Side-chain changes in a minibinder against RelE

The target is the addiction module toxin RelE.

Target sequence: MYRVFRSEWYEKKLEKLDKSEQERIIKFEQSLKIEPYNGRPLGYKFFREKKFDGKRVIFLVYEEHQSVFLITITNKKAQQHEIDLIKSNLEVYKEELEKRIKEL

Starting binder sequence: MEEYARLYQAAEDAADDEEEERYLRELIELMRSRGHGVSAERGKRLAARFLENGQNPPDFDRAIEEALRTGDREALADYVTGLYYYQQL

Predicted structure:
Amino acid sequence: MYRVFRSEWYEKKLEKLDKSEQERIIKFEQSLKIEPYNGRPLGYKFFREKKFDGKRVIFLVYEEHQSVFLITITNKKAQQHEIDLIKSNLEVYKEELEKRIKEL
Amino acid sequence: MEEYARLYQAAEDAADDEEEERYLRELIELMRSRGHGVSAERGKRLAARFLENGQNPPDFDRAIEEALRTGDREALADYVTGLYYYQQL
């Protein structure tokens, strides 16, 4: 079973969504504990997205840590920009996840 | 081409991944019924190649939009089928 962590940025994005949207996304978060690849790839198997109306949850799967890191919630127009930005910062996300695991 | 563009747009506007998948499947079946050379095997190979090369759904979207613009029915069939299978990887 996988652990699911939220980045600070992701939490800020989630908090701004309405209650119904939050509930759907939280159900999806629970599914990632069992199905960490739920969604579709963004150029790498470990780099994934899931669609919620006009929005996408973007997340990273770390098999070596049995963990998922929820990075952001974005929209179709900003999708390519977010993909590029996250790809440029993969090591930063890995280090942050490892820090969070160490702090459990 | 107008019918194809409407189905592609419906897939893009879908409420979730499952609804998008249904619209893409509908578009694939329409193109197949019109004899545009739909091939599951070519679609799967294209999807695998895109993932291997680090290409993503926006890359498929651009190719599909170009095929729609130019009326290239064979390219449209291949890229839509490819996107359909890519989303299942």
């Amino acid at each position: 079973m996988y652990r699911v962590f939220r980045s600070e940025w992701y939490e800020k994005k989630l908090e701004k969504l309405d209650k119904s949207e939050q509930e759907r996304i939280i159900k999806f978060e629970q599914s990632l504990k069992i199905e960490p690849y739920n969604g579709r790839p963004l150029g790498y198997k470990f780099f994934r997205e899931k669609k919620f109306d006009g929005k996408r949850v973007i997340f990273l799967v770390y098999e070596e840590h049995q963990s998922v890191f929820l990075i952001t919630i974005t929209n179709k127009k900003a999708q390519q920009h977010e993909i590029d930005l996250i790809k440029s910062n993969l090591e930063v996300y890995k280090e942050e996840l490892e820090k969070r695991i160490k702090e459990l | 081409m107008e019918e194809y563009a409407r189905l592609y747009q419906a897939a893009e506007d879908a409420a979730d991944d499952e609804e998008e998948e249904r619209y893409l499947r509908e578009l694939i079946e329409l193109m197949r019924s019109r004899g545009h050379g739909v091939s599951a095997e070519r679609g799967k190979r294209l999807a695998a190649r895109f993932l291997e090369n680090g290409q993503n759904p926006p890359d498929f979207d651009r190719a599909i939009e170009e095929a729609l613009r130019t009326g290239d029915r064979e390219a449209l069939a291949d890229y839509v089928t490819g996107l359909y299978y890519y989303q299942q990887l």

The structures and binding effects described here, however plausible, are computed rather than measured.

The first step changes the binder by Asp16Gln and Asn56Val. Against the starting design, which serves as the baseline, predicted binding is far worse. Asp16 only grazes target Lys51, while Asn56, in another loop, rests against target Leu42. The variant cannot be placed reliably on the target, so its contacts offer no explanation, and it is set aside.

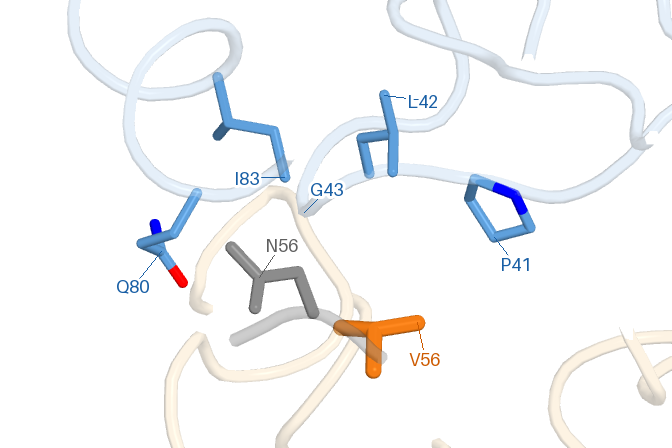
Asn56Val, overlaid on the earlier pose near target Leu42, Gln80 and Ile83, with the old side chain gray, the new one orange and target residues blue. The close-ups each come from a single predicted structure, whose polar contacts are dashed; the text counts only contacts that most of the models share.

With Pro58Gln and Asp78Tyr, the modelled interaction benefits. In helix 4, Pro58 lies against target Gln79 and Ile83; glutamine meets target Gln80 instead, and binder Asn56 gains a hydrogen bond to that residue. Position 78 makes no lasting contact in either form. A better polar fit around Gln80 may be responsible, though neither change is tested alone. Both enter the baseline.

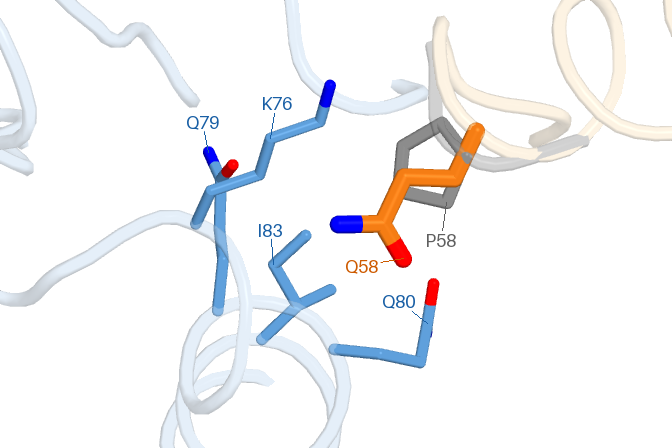
Pro58Gln beside target Lys76, Gln79, Gln80 and Ile83.

When introduced into helix 5, Gln87Met improves predicted binding. Both side chains lean on target Arg40, but methionine probably suits the hydrocarbon stretch of the arginine better than a polar amide does. Met87 is kept.

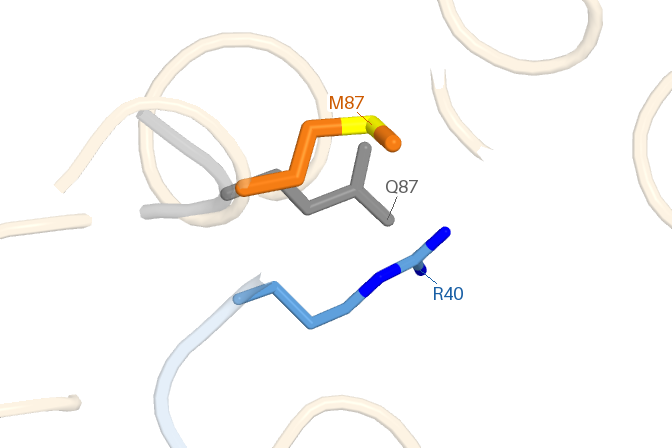
Gln87Met beside target Arg40.

Tyr8Phe, Ala15Asp and Met87Ile together amount to a predicted setback. Asp15 keeps the backbone hydrogen bond to target Asp53 but brings like charges close, a plausible penalty. Ile87 still meets target Arg40, and position 8 has no stable contact before or after. Although binder Leu89 gains contact with target Pro41, the baseline stands.

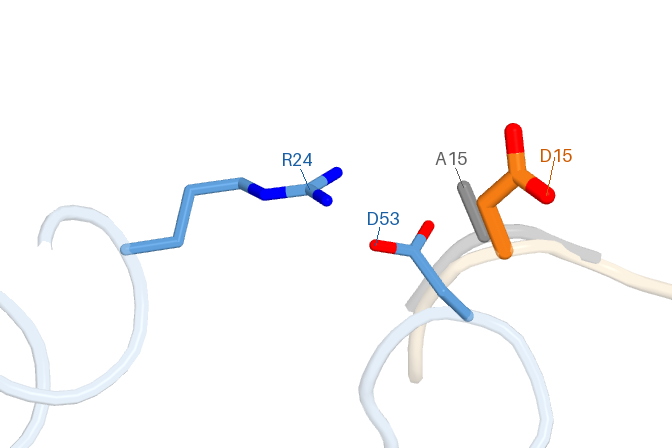
Ala15Asp with target Arg24 and Asp53.

The next step combines Ala14Leu, Gly54Glu and Asp61Ser, and is computed to bind worse than the baseline. Glu54 gains a hydrogen bond to target Tyr44, but Ser61 gives up a salt bridge to target Lys76, which pairs with binder Asp13 instead. Binder Ala15 also loses its backbone bonds to target Arg24 and Asp53, perhaps because the neighbouring leucine shifts the loop. None of the changes is kept.

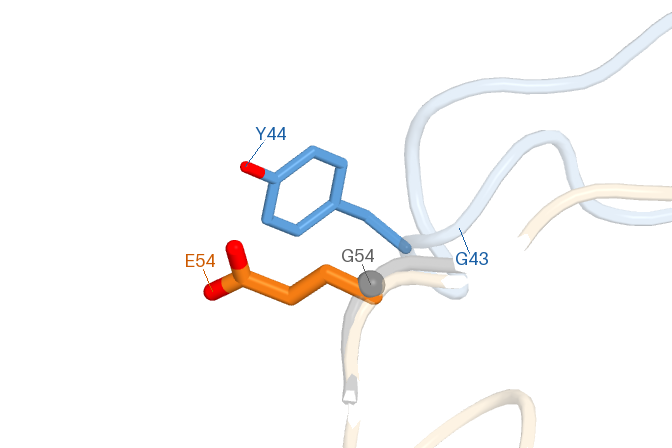
Gly54Glu near target Gly43 and Tyr44.

With Ala14Tyr and Leu89Phe, the predicted interaction suffers badly. Phe89 settles against target Pro41, which leucine only brushes, while Tyr14 hardly reaches target Asp53. Again the binder loses the Ala15 backbone bonds, and its Asp13 replaces Asp61 at target Lys76. The repetition suggests that bulk at position 14 disturbs the loop, though Phe89 may share the blame. The pair is dropped.

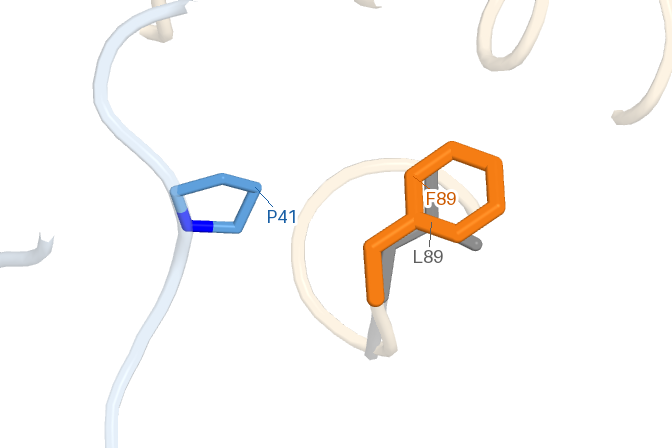
Leu89Phe beside target Pro41.

Introducing Asp16Gly, Pro57Leu and Gln58Leu has little effect on predicted binding. Leu57 stays on target Arg40 but exchanges target Leu42 for Glu49. Gln58, which in this baseline hydrogen-bonds to target Gln79 and the Lys76 backbone, gives way to a leucine that packs against both and against Gln80. Binder Asn56 loses its bond to Gln80, while the backbone of binder Ala14 gains one to target Lys51. Gains and losses may cancel, and the baseline stays.

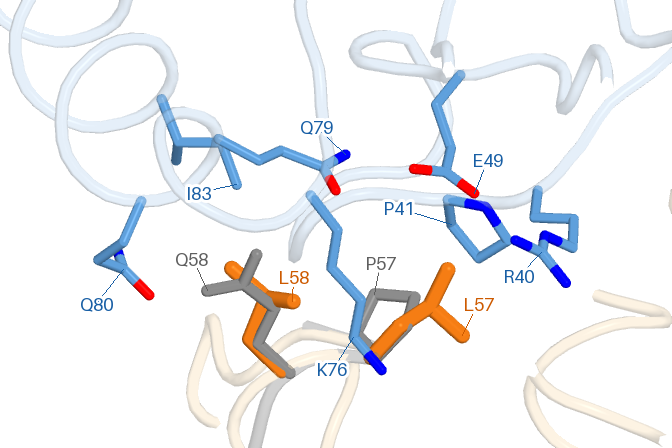
Gln58Leu and Pro57Leu among target Arg40, Glu49, Lys76, Gln79 and Gln80.

For Ala15Ser, Asn56Arg and Gln58Tyr, the prediction is an improvement. Ser15 preserves the loop's backbone bonds. Arg56 keeps asparagine's contacts with target Leu42 and Gln80, and reaches further to touch Ile83 and form a salt bridge with Asp84, despite the like charge of target Lys87 nearby. Tyr58 trades hydrogen bonds for packing against Gln80, and binder Asp61 loses its salt bridge. Arginine's reach is a likely but unisolated cause. All three changes join the baseline.

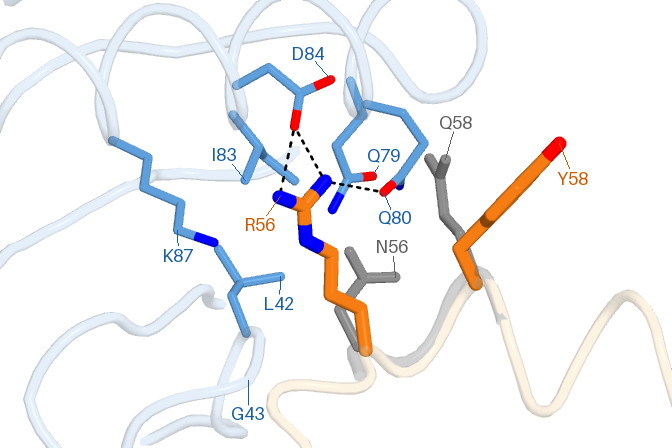
Asn56Arg and Gln58Tyr with target Leu42, Gln80, Ile83, Asp84 and Lys87.

Compared with this baseline, a variant carrying Ser15Gln, Tyr86Asn and Leu89Tyr is predicted to bind far worse. No dependable bound arrangement emerges, so only the old contacts give clues. Ser15 and Leu89 bond through their backbones, whereas Tyr86 covers target Pro41 and hydrogen-bonds to the backbone of Pro41 and Gly43. Asparagine may be too short to do the same. The variant is discarded.

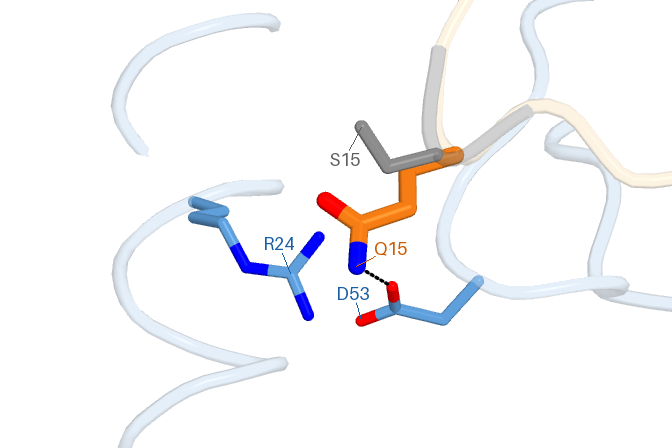
Ser15Gln with target Arg24 and Asp53.

With Leu51Tyr and Arg56His, the modelled interaction suffers greatly. In helix 3, Tyr51 retains leucine's contacts with target Pro41, Gly43 and Tyr44 and bonds to the backbone of target Lys45, while binder Leu89 loses its bond to that lysine. His56 keeps target Leu42 and Gln80 but loses Ile83 and the Asp84 salt bridge. That loss, crowding at position 51, or both could be responsible. Neither change is retained.

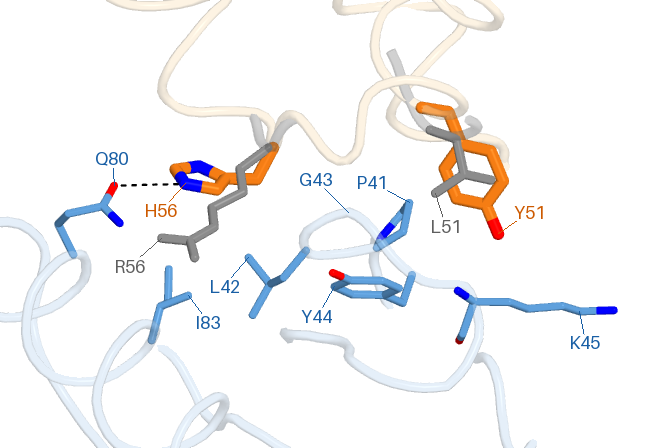
Arg56His and Leu51Tyr along target Pro41 to Lys45, with Gln80 and Ile83.

Introducing Ala14Val, Glu20Asp and Leu51Thr severely impairs predicted binding, and the variant, which has no trustworthy pose, is dropped. In the baseline, Glu20 forms salt bridges with target Arg40 and Lys51, which a shorter aspartate might not span. Threonine also offers less nonpolar surface than Leu51, and valine enlarges position 14. These possibilities cannot be separated.

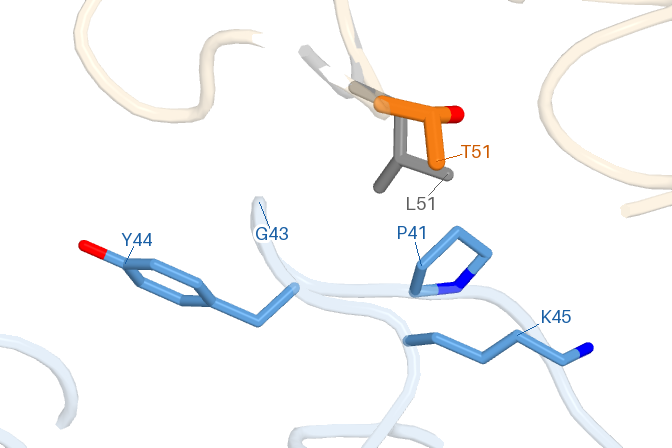
Leu51Thr, overlaid on the earlier pose, near target Pro41, Gly43, Tyr44 and Lys45.

Asp16Thr is, by prediction, a neutral change. Either residue only skims target Lys51. Nearby, binder Ala14 and Ser15 gain hydrogen bonds to target Lys51 and Asp53 respectively, while Ser15 loses its bond to target Arg24. The side chain at position 16 seems to contribute little, and Asp16 stays.

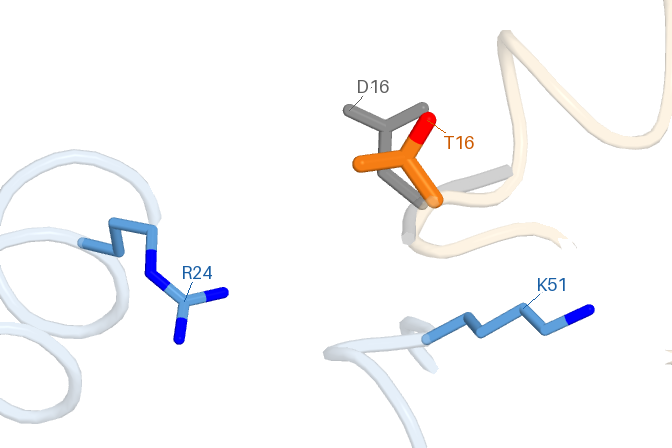
Asp16Thr near target Arg24 and Lys51.

Set against the baseline, Asp17Asn with Tyr86Ile gives far worse computed binding. In helix 2, Asn17 keeps a hydrogen bond to the backbone of target Lys51 but, being uncharged, forfeits salt bridges to target Arg40 and Lys50. Ile86 still touches target Pro41 but has no hydroxyl for bonding to the backbone there. Binder Phe50 gains contact with this target loop, while binder Arg56 leaves target Leu42 and Gln80. Both changes are rejected.

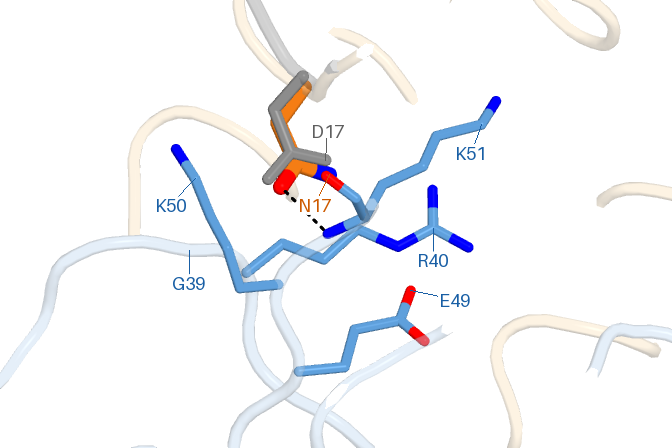
Asp17Asn with target Arg40, Lys50 and Lys51.

With Asp17Thr alone, the predicted interaction suffers. Threonine lies against target Lys50 and keeps the bond to the Lys51 backbone, but the salt bridges disappear. As with asparagine, hydrogen bonding apparently cannot replace the negative charge. Asp17 remains.

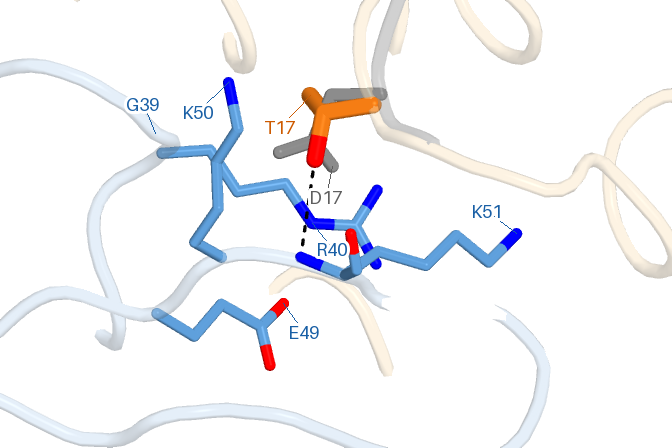
Asp17Thr with target Arg40, Lys50 and Lys51.

When introduced into helix 4, Pro57Trp sharply impairs predicted binding. Tryptophan keeps contact with target Arg40 but leaves target Leu42 for Lys76. Since the earlier leucine variant also gives up proline and the Leu42 contact without net harm, the large ring is the likelier problem. Pro57 stays.

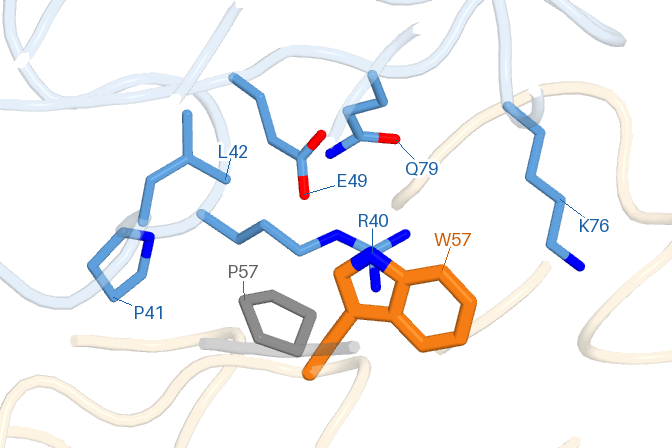
Pro57Trp among target Arg40, Leu42 and Lys76.

For Leu51Met, the predicted result is roughly neutral. Methionine covers the same target residues, Pro41, Gly43 and Tyr44, although binder Leu89 loses its backbone bond to target Lys45. A similarly sized nonpolar side chain appears sufficient, and the baseline keeps leucine.

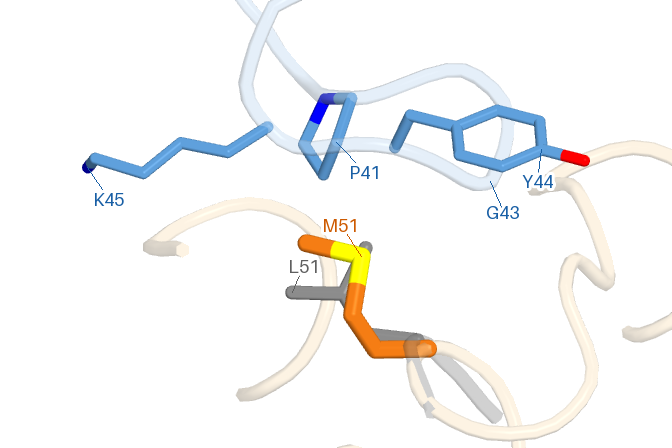
Leu51Met beside target Pro41, Gly43, Tyr44 and Lys45.

Relative to the baseline, Tyr58Thr is predicted to bind about equally well. Both residues rest against target Gln80, suggesting that the aromatic ring is dispensable. The change is not adopted.

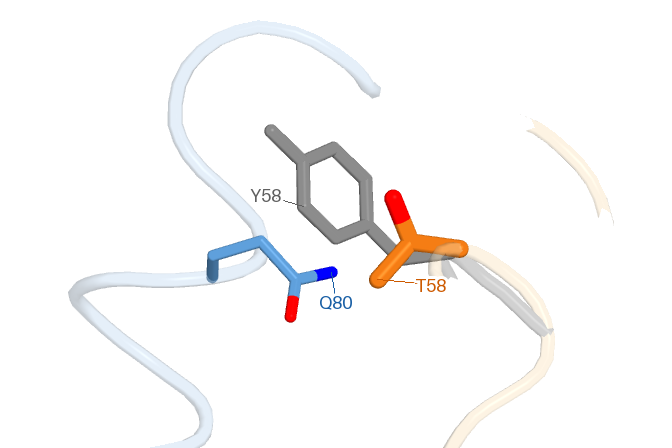
Tyr58Thr beside target Gln80.

The best design overall carries Ala15Ser, Asn56Arg, Pro58Tyr, Asp78Tyr and Gln87Met. It is predicted to bind far better than the starting design, and its interface is modelled with confidence.

Final binder sequence: MEEYARLYQAAEDASDDEEEERYLRELIELMRSRGHGVSAERGKRLAARFLENGQRPYDFDRAIEEALRTGDREALAYYVTGLYYYMQL

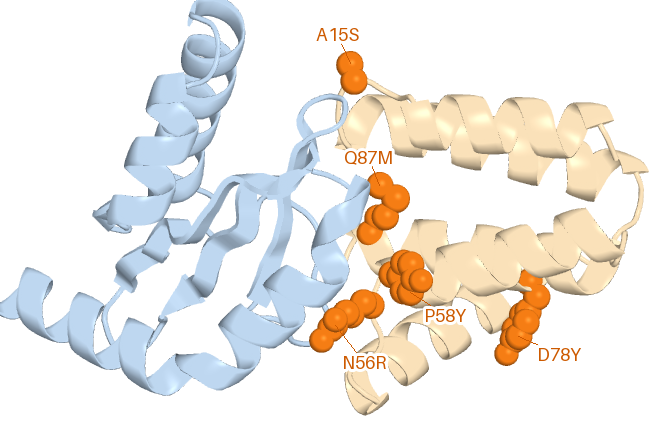
The final complex, with the target pale blue, the binder pale orange and side chains that differ from the start as orange spheres.

Against RelE, the predictions favor an acidic patch, with binder Asp17, Glu18 and Glu20 facing target Arg40, Lys50 and Lys51, and binder Glu12 facing target Lys76. The evidence for charge is clearest at position 17. The adjoining binder loop bonds through its backbone and fares best with small, uncharged residues at 14 and 15. Along target Arg40 to Tyr44, the models prefer a binder with leucine or methionine at 51, tyrosine at 86 for both packing and hydrogen bonding, and methionine at 87. Arginine at 56 appears well suited to reach target Ile83 and Asp84, while binder positions 16 and 58 allow some variety.

The predictions argue against neutralizing binder Asp17 or placing tryptophan at 57. Less certainly, because these changes come in combinations, they also disfavor bulk at 14, an acid at 15 beside target Asp53, tyrosine or threonine at 51, and shorter side chains in place of binder Glu20, Arg56 or Tyr86.